# Reshaping a nanobody against a bacterial nucleotidyltransferase

The target is a bacterial nucleotidyltransferase, or possibly one domain of it: MAALGRALALPEDDITRDASIQRFEFSMELAWKVSKRWLGTDTSAPKQVIREMGQAGLISDVVLWLEAIDQRNLSSHTYNEDLAREVYAFASGFLPELQSLLDRVQQP

The starting design is a 125-residue nanobody: QVQLQESGGGLVQAGGSLRLSCAASGGTSDIRTMGWFRQAPGKEREFVAASFIRLRYTYYADSVRGRFTISRDNAKNTVYLEMNSLKPEDTAVYYCAAAETYAAGRRFLRNAEFWGQGTQVTVSS

Predicted starting complex, target first:
């Protein structure tokens, strides 16, 4: 989370955008892994895990998190600059949601 | 059903400024993205700017980045487009649009479900 925040704080250019997109991908994979462990679910389908997270109260906006999965999938095809800018914009706005989830699943 | 009402268009000289408003009404709780498109005569409708209602980030087309600013007033369900340093090529009908998904650019065009009637912006040289 902190690494994604630091990347997004840098001025946007090709290099900082690519770094931010990569860190978004890692942060999404971490959020997925930690949430599966917290839920105790064996499902491997990302969107199904998101729906279970909503049912369990870990997240309040399932539509946002379903879009986050789509954005992460787009990030592997960011050779298109418009797509890269779109993923970057989403990641920047999504950072607080990722932090909020991390805070909830790391409660003592 | 969501309805969008634009206002603020008009005639302005190059280098000038305008502020567009788009008020949303009617069942707006599921809206996630609001934004602006524009269409000049004989051209395809193009994306201008988008704001996510529940996120703090905005996204702009390259042609307007640094000159236009999108903002919103959630209490009034209203999005604004502040247009500065206007150029004759900015002349178009500007449409407010809304979607129940988080999307920008071409994805917003495909996902936009609600559209206003449009407001004319004319920038004279």
């Amino acid at each position: 989370m902190a690494a994604l925040g630091r990347a997004l704080a840098l001025p946007e250019d090709d290099i900082t955008r690519d770094a931010s997109i990569q860190r978004f991908e890692f942060s999404m994979e971490l959020a997925w892994k930690v949430s599966k462990r917290w839920l105790g679910t064996d499902t491997s389908a990302p969107k199904q895990v998101i729906r279970e997270m909503g049912q369990a109260g870990l997240i309040s906006d399932v539509v946002l998190w379903l879009e986050a999965i789509d954005q992460r999938n787009l990030s592997s095809h960011t050779y298109n600059e418009d797509l890269a800018r779109e993923v970057y914009a989403f990641a920047s706005g999504f950072l607080p949601e990722l932090q909020s989830l991390l805070d909830r699943v790391q409660q003592p | 059903q969501v309805q969008l009402q634009e206002s603020g268009g008009g005639l302005v000289q190059a280098g000038g400024s305008l502020r567009l408003s788009c008020a949303a009404s009617g069942g707006t709780s599921d809206i996630r993205t609001m934004g602006w498109f524009r269409q000049a005569p004989g051209k395809e409708r193009e994306f201008v700017a988008a704001s996510f209602i529940r996120l703090r980030y905005t996204y702009y087309a390259d042609s307007v980045r640094g000159r236009f600013t999108i903002s919103r007033d959630n209490a009034k369900n209203t999005v604004y487009l502040e247009m500065n340093s206007l150029k004759p090529e900015d002349t178009a009908v500007y449409y407010c649009a809304a979607a129940e998904t988080y999307a920008a650019g071409r994805r917003f065009l495909r996902n936009a479900e609600f559209w206003g009637q449009g407001t004319q912006v004319t920038v004279s040289s």

All structures and binding outcomes here are computed predictions, not measurements. Numbering is sequential along each chain and follows no antibody scheme.

The nanobody sits on a largely helical surface. In CDR2, Phe52 rests on target Phe90, Leu55 on Leu64 and Gly93, Tyr57 on Ala89 and Ser92, and Tyr59 on Arg85 and Ala89. CDR3 lays Tyr102 against target Leu64, Glu67 and Phe90, while Arg32 of CDR1 meets target Val63. Salt bridges join binder Arg54 to target Asp61, binder Asp62 to Arg85, and binder Arg107 to Glu67 and Glu86.

Each mutant is built from the current lead, the best design so far, and compared with it.

## Arg32Trp/Thr58Arg/Ala104His

The predicted binding outcome for Arg32Trp/Thr58Arg/Ala104His is a loss. In the lead, Arg32 lies against target Val63, while Thr58 and Ala104 only graze target Ala89 and Glu86. All three side chains grow, so crowding is plausible, but the mutant has no reliable pose to show it.

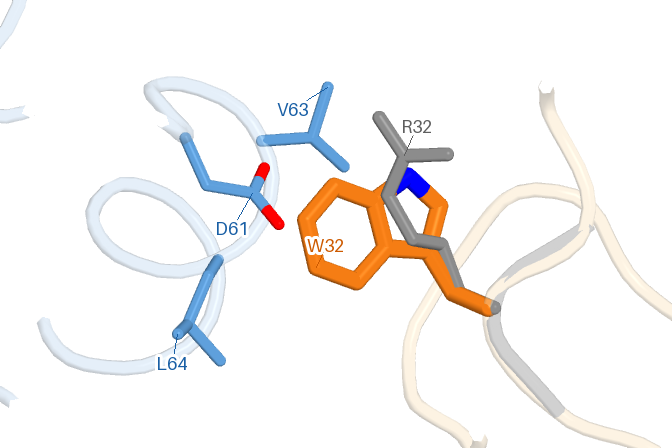
Arg32Trp is overlaid on the lead's pose near target Asp61, Val63 and Leu64, with the old side chain gray, the new one orange and target residues blue. Only one of the repeated predictions is pictured each time, with dashes for its possible hydrogen bonds; a bond that most other predictions lack is treated as absent in the text.

## Tyr102Phe

With Tyr102Phe introduced, predicted affinity falls. The ring that covers target Leu64, Glu67 and Phe90 remains, yet no dependable pose emerges. This suggests that the hydroxyl matters, although the starting contacts do not reveal why.

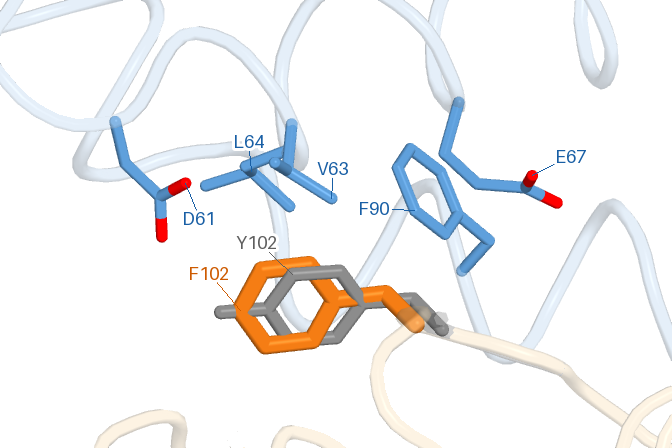
Tyr102Phe is overlaid on the lead's pose beside target Asp61, Leu64, Glu67 and Phe90.

## Tyr57Ile/Tyr102Arg/Ala104Pro

Tyr57Ile/Tyr102Arg/Ala104Pro modifies the binder, and its modelled affinity falls. The mutant gives up the rings on target Ala89 and Leu64, and proline restricts the CDR3 backbone near target Glu86. Its placement is uncertain, and any of the three could be responsible.

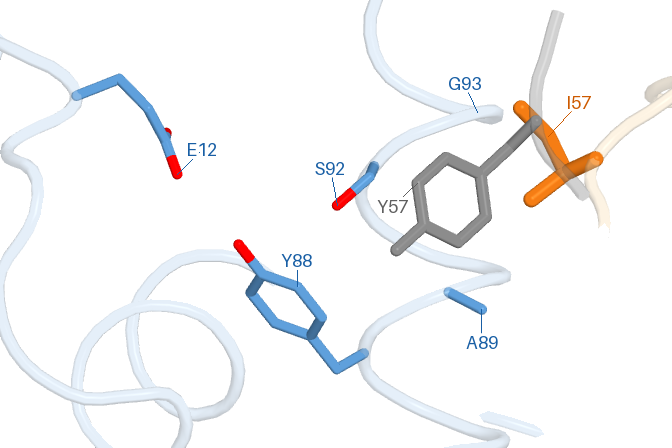
Tyr57Ile is shown with target Tyr88, Ala89, Ser92 and Gly93.

## Arg32Tyr/Tyr102Ala/Ala104Tyr

Arg32Tyr/Tyr102Ala/Ala104Tyr appears detrimental to predicted binding. Alanine is too short to cover target Leu64 and Phe90 as Tyr102 does. New tyrosines at positions that faced target Val63 and Glu86 do not seem to compensate, and the complex cannot be modelled with confidence.

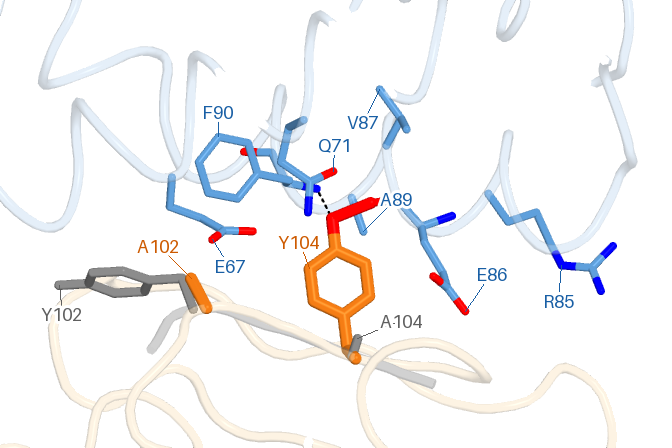
Tyr102Ala and Ala104Tyr are shown with target Glu67, Glu86 and Phe90.

## Arg32Lys/Tyr102Val/Arg107Gln

Here is what Arg32Lys/Tyr102Val/Arg107Gln does: it lowers predicted affinity. Lysine preserves the charge at position 32, but valine removes the ring at 102, and neutral glutamine cannot form salt bridges with target Glu67 and Glu86. Without a trustworthy pose, these costs cannot be separated.

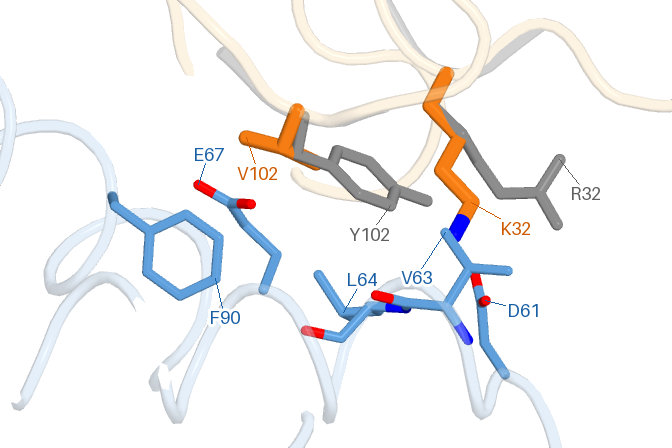
Tyr102Val and Arg32Lys are overlaid on the lead's pose near target Val63, Leu64, Glu67 and Phe90.

## Tyr102Arg

For Tyr102Arg alone, the computed outcome is a loss. Arginine could in principle pair with target Glu67, but no convincing pose results. A flexible, charged chain is probably a poor substitute for tyrosine over target Leu64 and Phe90.

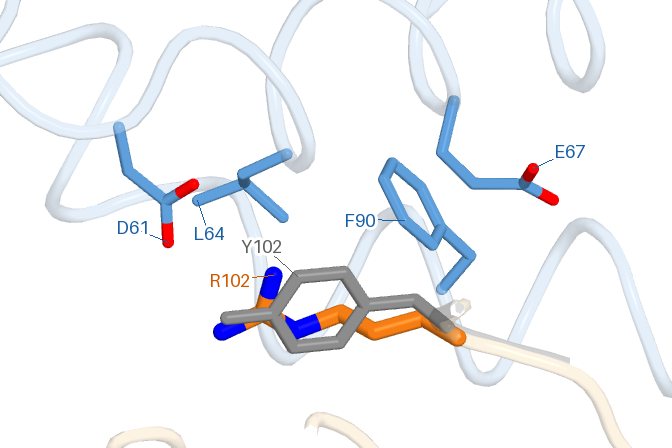
Tyr102Arg is overlaid on the lead's pose beside target Leu64, Glu67 and Phe90.

## Arg32Lys/Arg107Val

With Arg32Lys/Arg107Val in place, expected affinity drops. Valine has neither the reach nor the charge to bridge target Glu67 and Glu86, a likely cost, though the lysine may contribute. The pose is unresolved, and the starting design remains the lead.

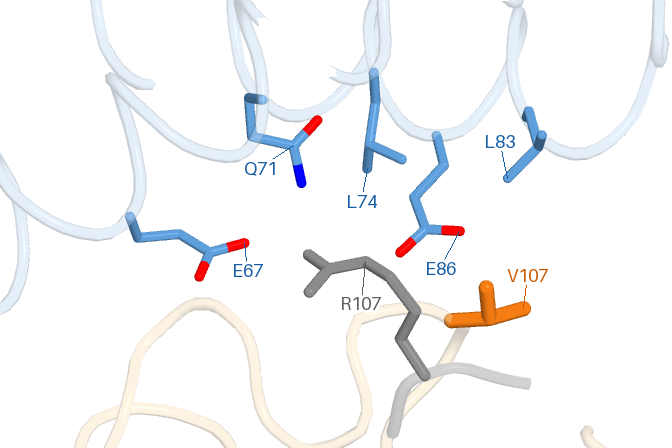
Arg107Val is overlaid on the lead's pose near target Glu67, Leu83 and Glu86.

## Leu55Ile

Leu55Ile modifies CDR2, and predicted affinity rises. Isoleucine keeps leucine's contacts with target Leu64 and Gly93 and also reaches Phe94 and Glu97. Branching closer to the backbone seems to fit this mostly nonpolar patch better. Elsewhere, binder Tyr102 gains contact with target Asp61 and Val63, while Arg107 stops packing against Glu86 but retains the salt bridge. This mutant becomes the current lead.

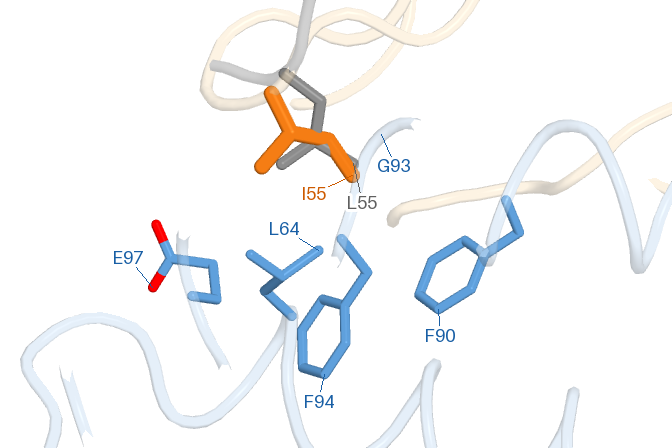
Leu55Ile is shown with target Leu64, Gly93, Phe94 and Glu97.

## Arg56Asn/Tyr57Ser

Arg56Asn/Tyr57Ser appears strongly beneficial to predicted binding. In the current lead, Tyr57 lies on target Ala89 and Phe90, whereas serine hydrogen-bonds to the backbone of Ala89. Position 56 stays peripheral, with asparagine brushing target Ala89 and Gly93 where arginine brushed only Gly93.

Binder Tyr59 picks up contact with target Ala89 and loses Arg85. Binder Arg54 no longer packs against Asp61, and Arg106 loses a salt bridge to Asp82. Smaller side chains may let CDR2 settle against the helix, though neither substitution is tested alone. Both are carried forward.

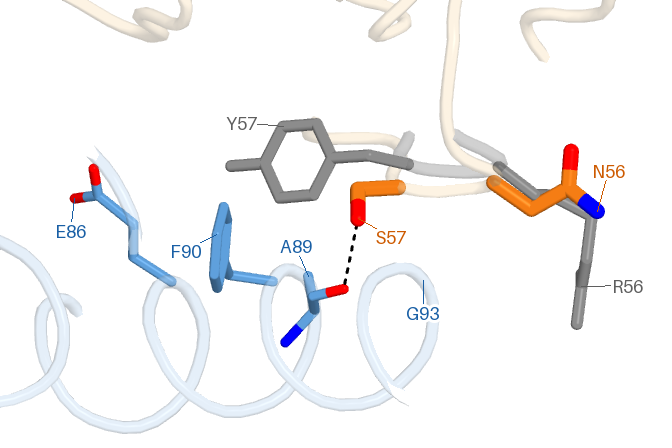
Tyr57Ser and Arg56Asn are shown with target Ala89, Phe90 and Gly93.

## Thr101Ser/Arg106Asn/Arg107Lys

Thr101Ser/Arg106Asn/Arg107Lys lowers modelled affinity. Position 101 has no steady contact before or after, and Asn106 newly rests on target Leu83. Lys107 finds no lasting partner where arginine bridged target Glu67 and Glu86.

The pose shifts: binder Arg32 leaves target Asp61 and Val63 for Glu67, Phe52 gains Glu86 and Ala89, and Ile55 loses Phe94. CDR3 may have lost its electrostatic anchor, but no single substitution can be blamed.

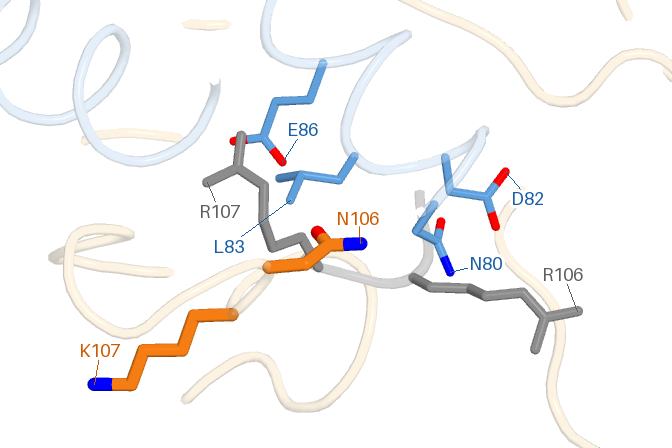
Arg106Asn and Arg107Lys are shown near target Asp82, Leu83 and Glu86, with the old binder overlaid on the new pose.

## Ile55Ser/Ser57Leu

Against the current lead, the predicted outcome for Ile55Ser/Ser57Leu is a large loss. Serine cannot match isoleucine's coverage of target Leu64, Phe90, Gly93 and Phe94, and leucine lacks a hydroxyl to offer the Ala89 backbone. Swapping the polar and hydrophobic roles plausibly mismatches both sites, and no credible pose is found.

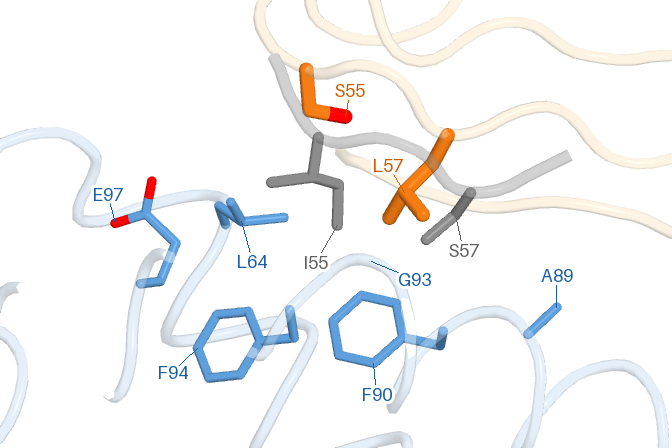
Ser57Leu and Ile55Ser are shown with target Leu64, Ala89, Phe90 and Phe94.

## Arg107His

With Arg107His introduced, predicted affinity falls sharply. Histidine touches target Leu83 and Glu86 and hydrogen-bonds to the latter, but arginine's salt bridges are gone. The binder shifts, with Arg32 again trading target Asp61 and Val63 for Glu67, and Tyr59 losing Glu86. A shorter, mostly neutral side chain seems unable to hold this acidic site in the same way.

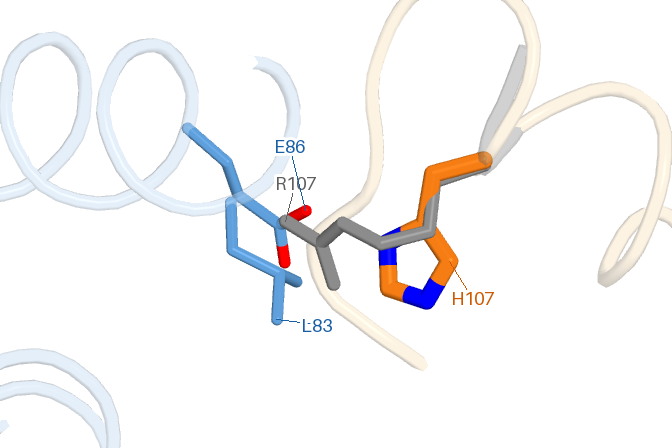
Arg107His is shown with target Leu83 and Glu86, with the old binder overlaid on the new pose.

## Asn56Ser/Tyr59Lys/Tyr102Lys

Asn56Ser/Tyr59Lys/Tyr102Lys alters the binder, and its computed affinity falls steeply. In the current lead, Tyr59 covers target Glu86 and Ala89, while Tyr102 lies on Val63, Leu64 and Glu67 and hydrogen-bonds to Asp61. That bond may explain why phenylalanine fared poorly earlier. Losing both rings probably outweighs the change at peripheral position 56, though the mutant's pose is too uncertain to tell.

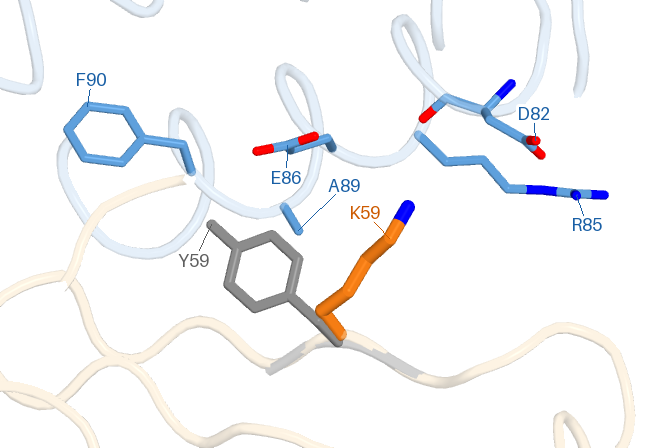
Tyr59Lys is overlaid on the lead's pose near target Arg85, Glu86 and Ala89.

## Tyr59Arg

Tyr59Arg appears strongly detrimental to predicted binding. Arginine forms a salt bridge with target Asp82, but presses against the like-charged Arg85 and gives up tyrosine's contacts with Glu86 and Ala89. Binder Ile55 also loses target Phe94. Repulsion and lost packing seem to cost more than the new salt bridge supplies.

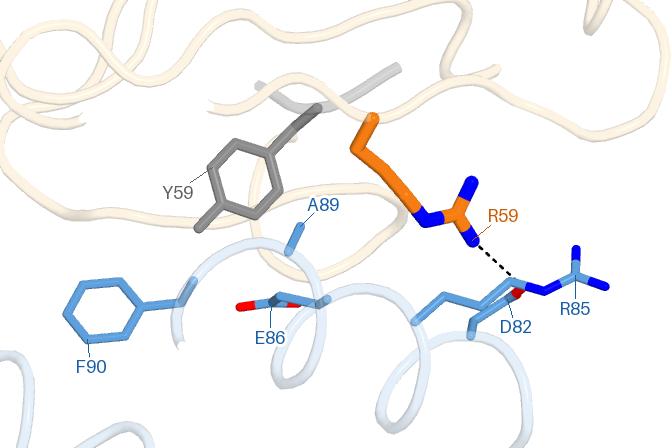
Tyr59Arg is shown with target Asp82, Arg85, Glu86 and Ala89.

## Phe52Tyr/Asn56Thr

Phe52Tyr/Asn56Thr reduces expected affinity. Tyr52 still rests on target Phe90, and Thr56 grazes Gly93 but no longer Ala89. Binder Ile55 loses target Phe94, while Tyr59 gains Arg85 and a hydrogen bond to the Asp82 backbone, and Ala104 gains Glu86. These mixed changes do not clearly explain the result.

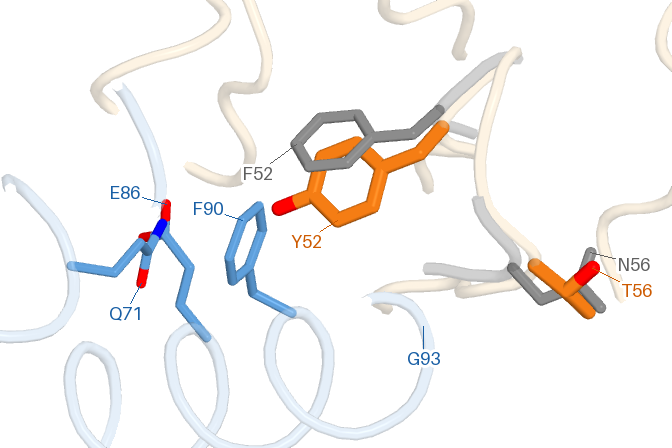
Phe52Tyr and Asn56Thr are shown with target Glu86, Phe90 and Gly93.

## Arg54Tyr/Arg107Lys/Ala112Val

The predicted binding outcome for Arg54Tyr/Arg107Lys/Ala112Val is a gain. Tyr54 only skims target Asp61, giving up arginine's salt bridge, and position 112 makes no steady contact before or after. Lys107 keeps the bridge to target Glu67, while binder Arg106 takes over Glu86.

This sharing may explain why lysine is tolerated here, unlike in the mutant that also replaced Arg106. The contacts do not establish which substitution brings the gain. All three are carried forward.

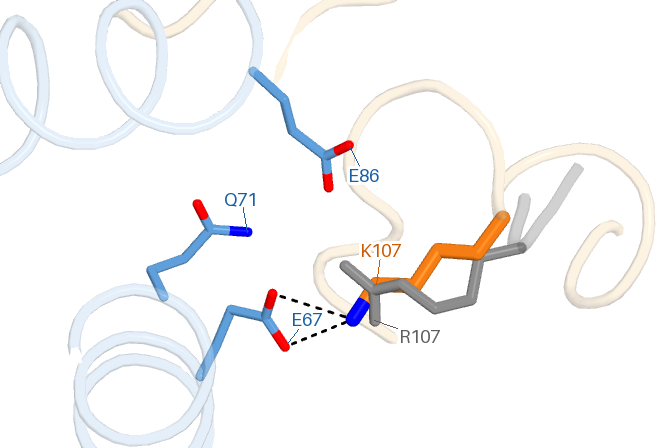
Arg107Lys is shown with target Glu67, Gln71 and Glu86.

## The resulting design

The best design carries Arg54Tyr/Leu55Ile/Arg56Asn/Tyr57Ser/Arg107Lys/Ala112Val. It has a confidently modelled interface and is predicted to bind far better than the starting nanobody.

Its sequence is: QVQLQESGGGLVQAGGSLRLSCAASGGTSDIRTMGWFRQAPGKEREFVAASFIYINSTYYADSVRGRFTISRDNAKNTVYLEMNSLKPEDTAVYYCAAAETYAAGRKFLRNVEFWGQGTQVTVSS

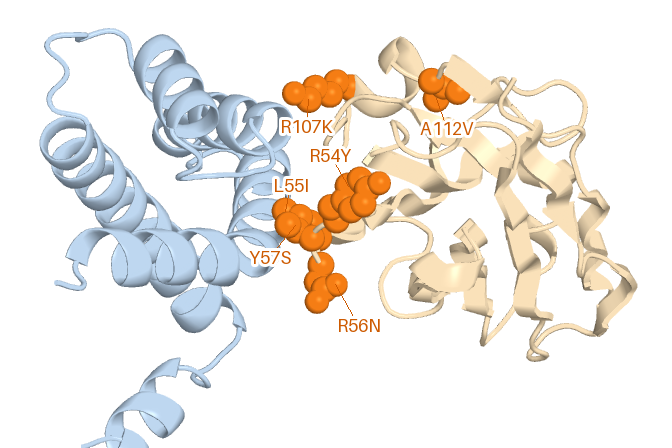
The whole complex is shown with the target pale blue, the binder pale orange and side chains that differ from the start as orange spheres.

## What this target wants from a binder

The predictions favor hydrophobic packing in the middle of the site, with binder Ile55 on target Leu64, Phe90, Gly93 and Phe94, and Phe52 on Phe90. Alongside, they favor the small, polar pair Asn56 and Ser57, with the serine bonding to the backbone of target Ala89 and Phe90.

Tyrosine is preferred at binder position 102, where it packs on target Val63 and Leu64 and hydrogen-bonds to Asp61, and at 59, over Glu86 and Ala89. The acidic rim suits long, positive side chains: binder Arg32 pairs with Asp61, Arg106 with Glu86 and Lys107 with Glu67.

The predictions discourage replacing Tyr102 even with phenylalanine, removing the charge at 107, or putting a positive residue at 59, next to target Arg85. They also caution against trading well-fitted packing for a salt bridge beside a like charge.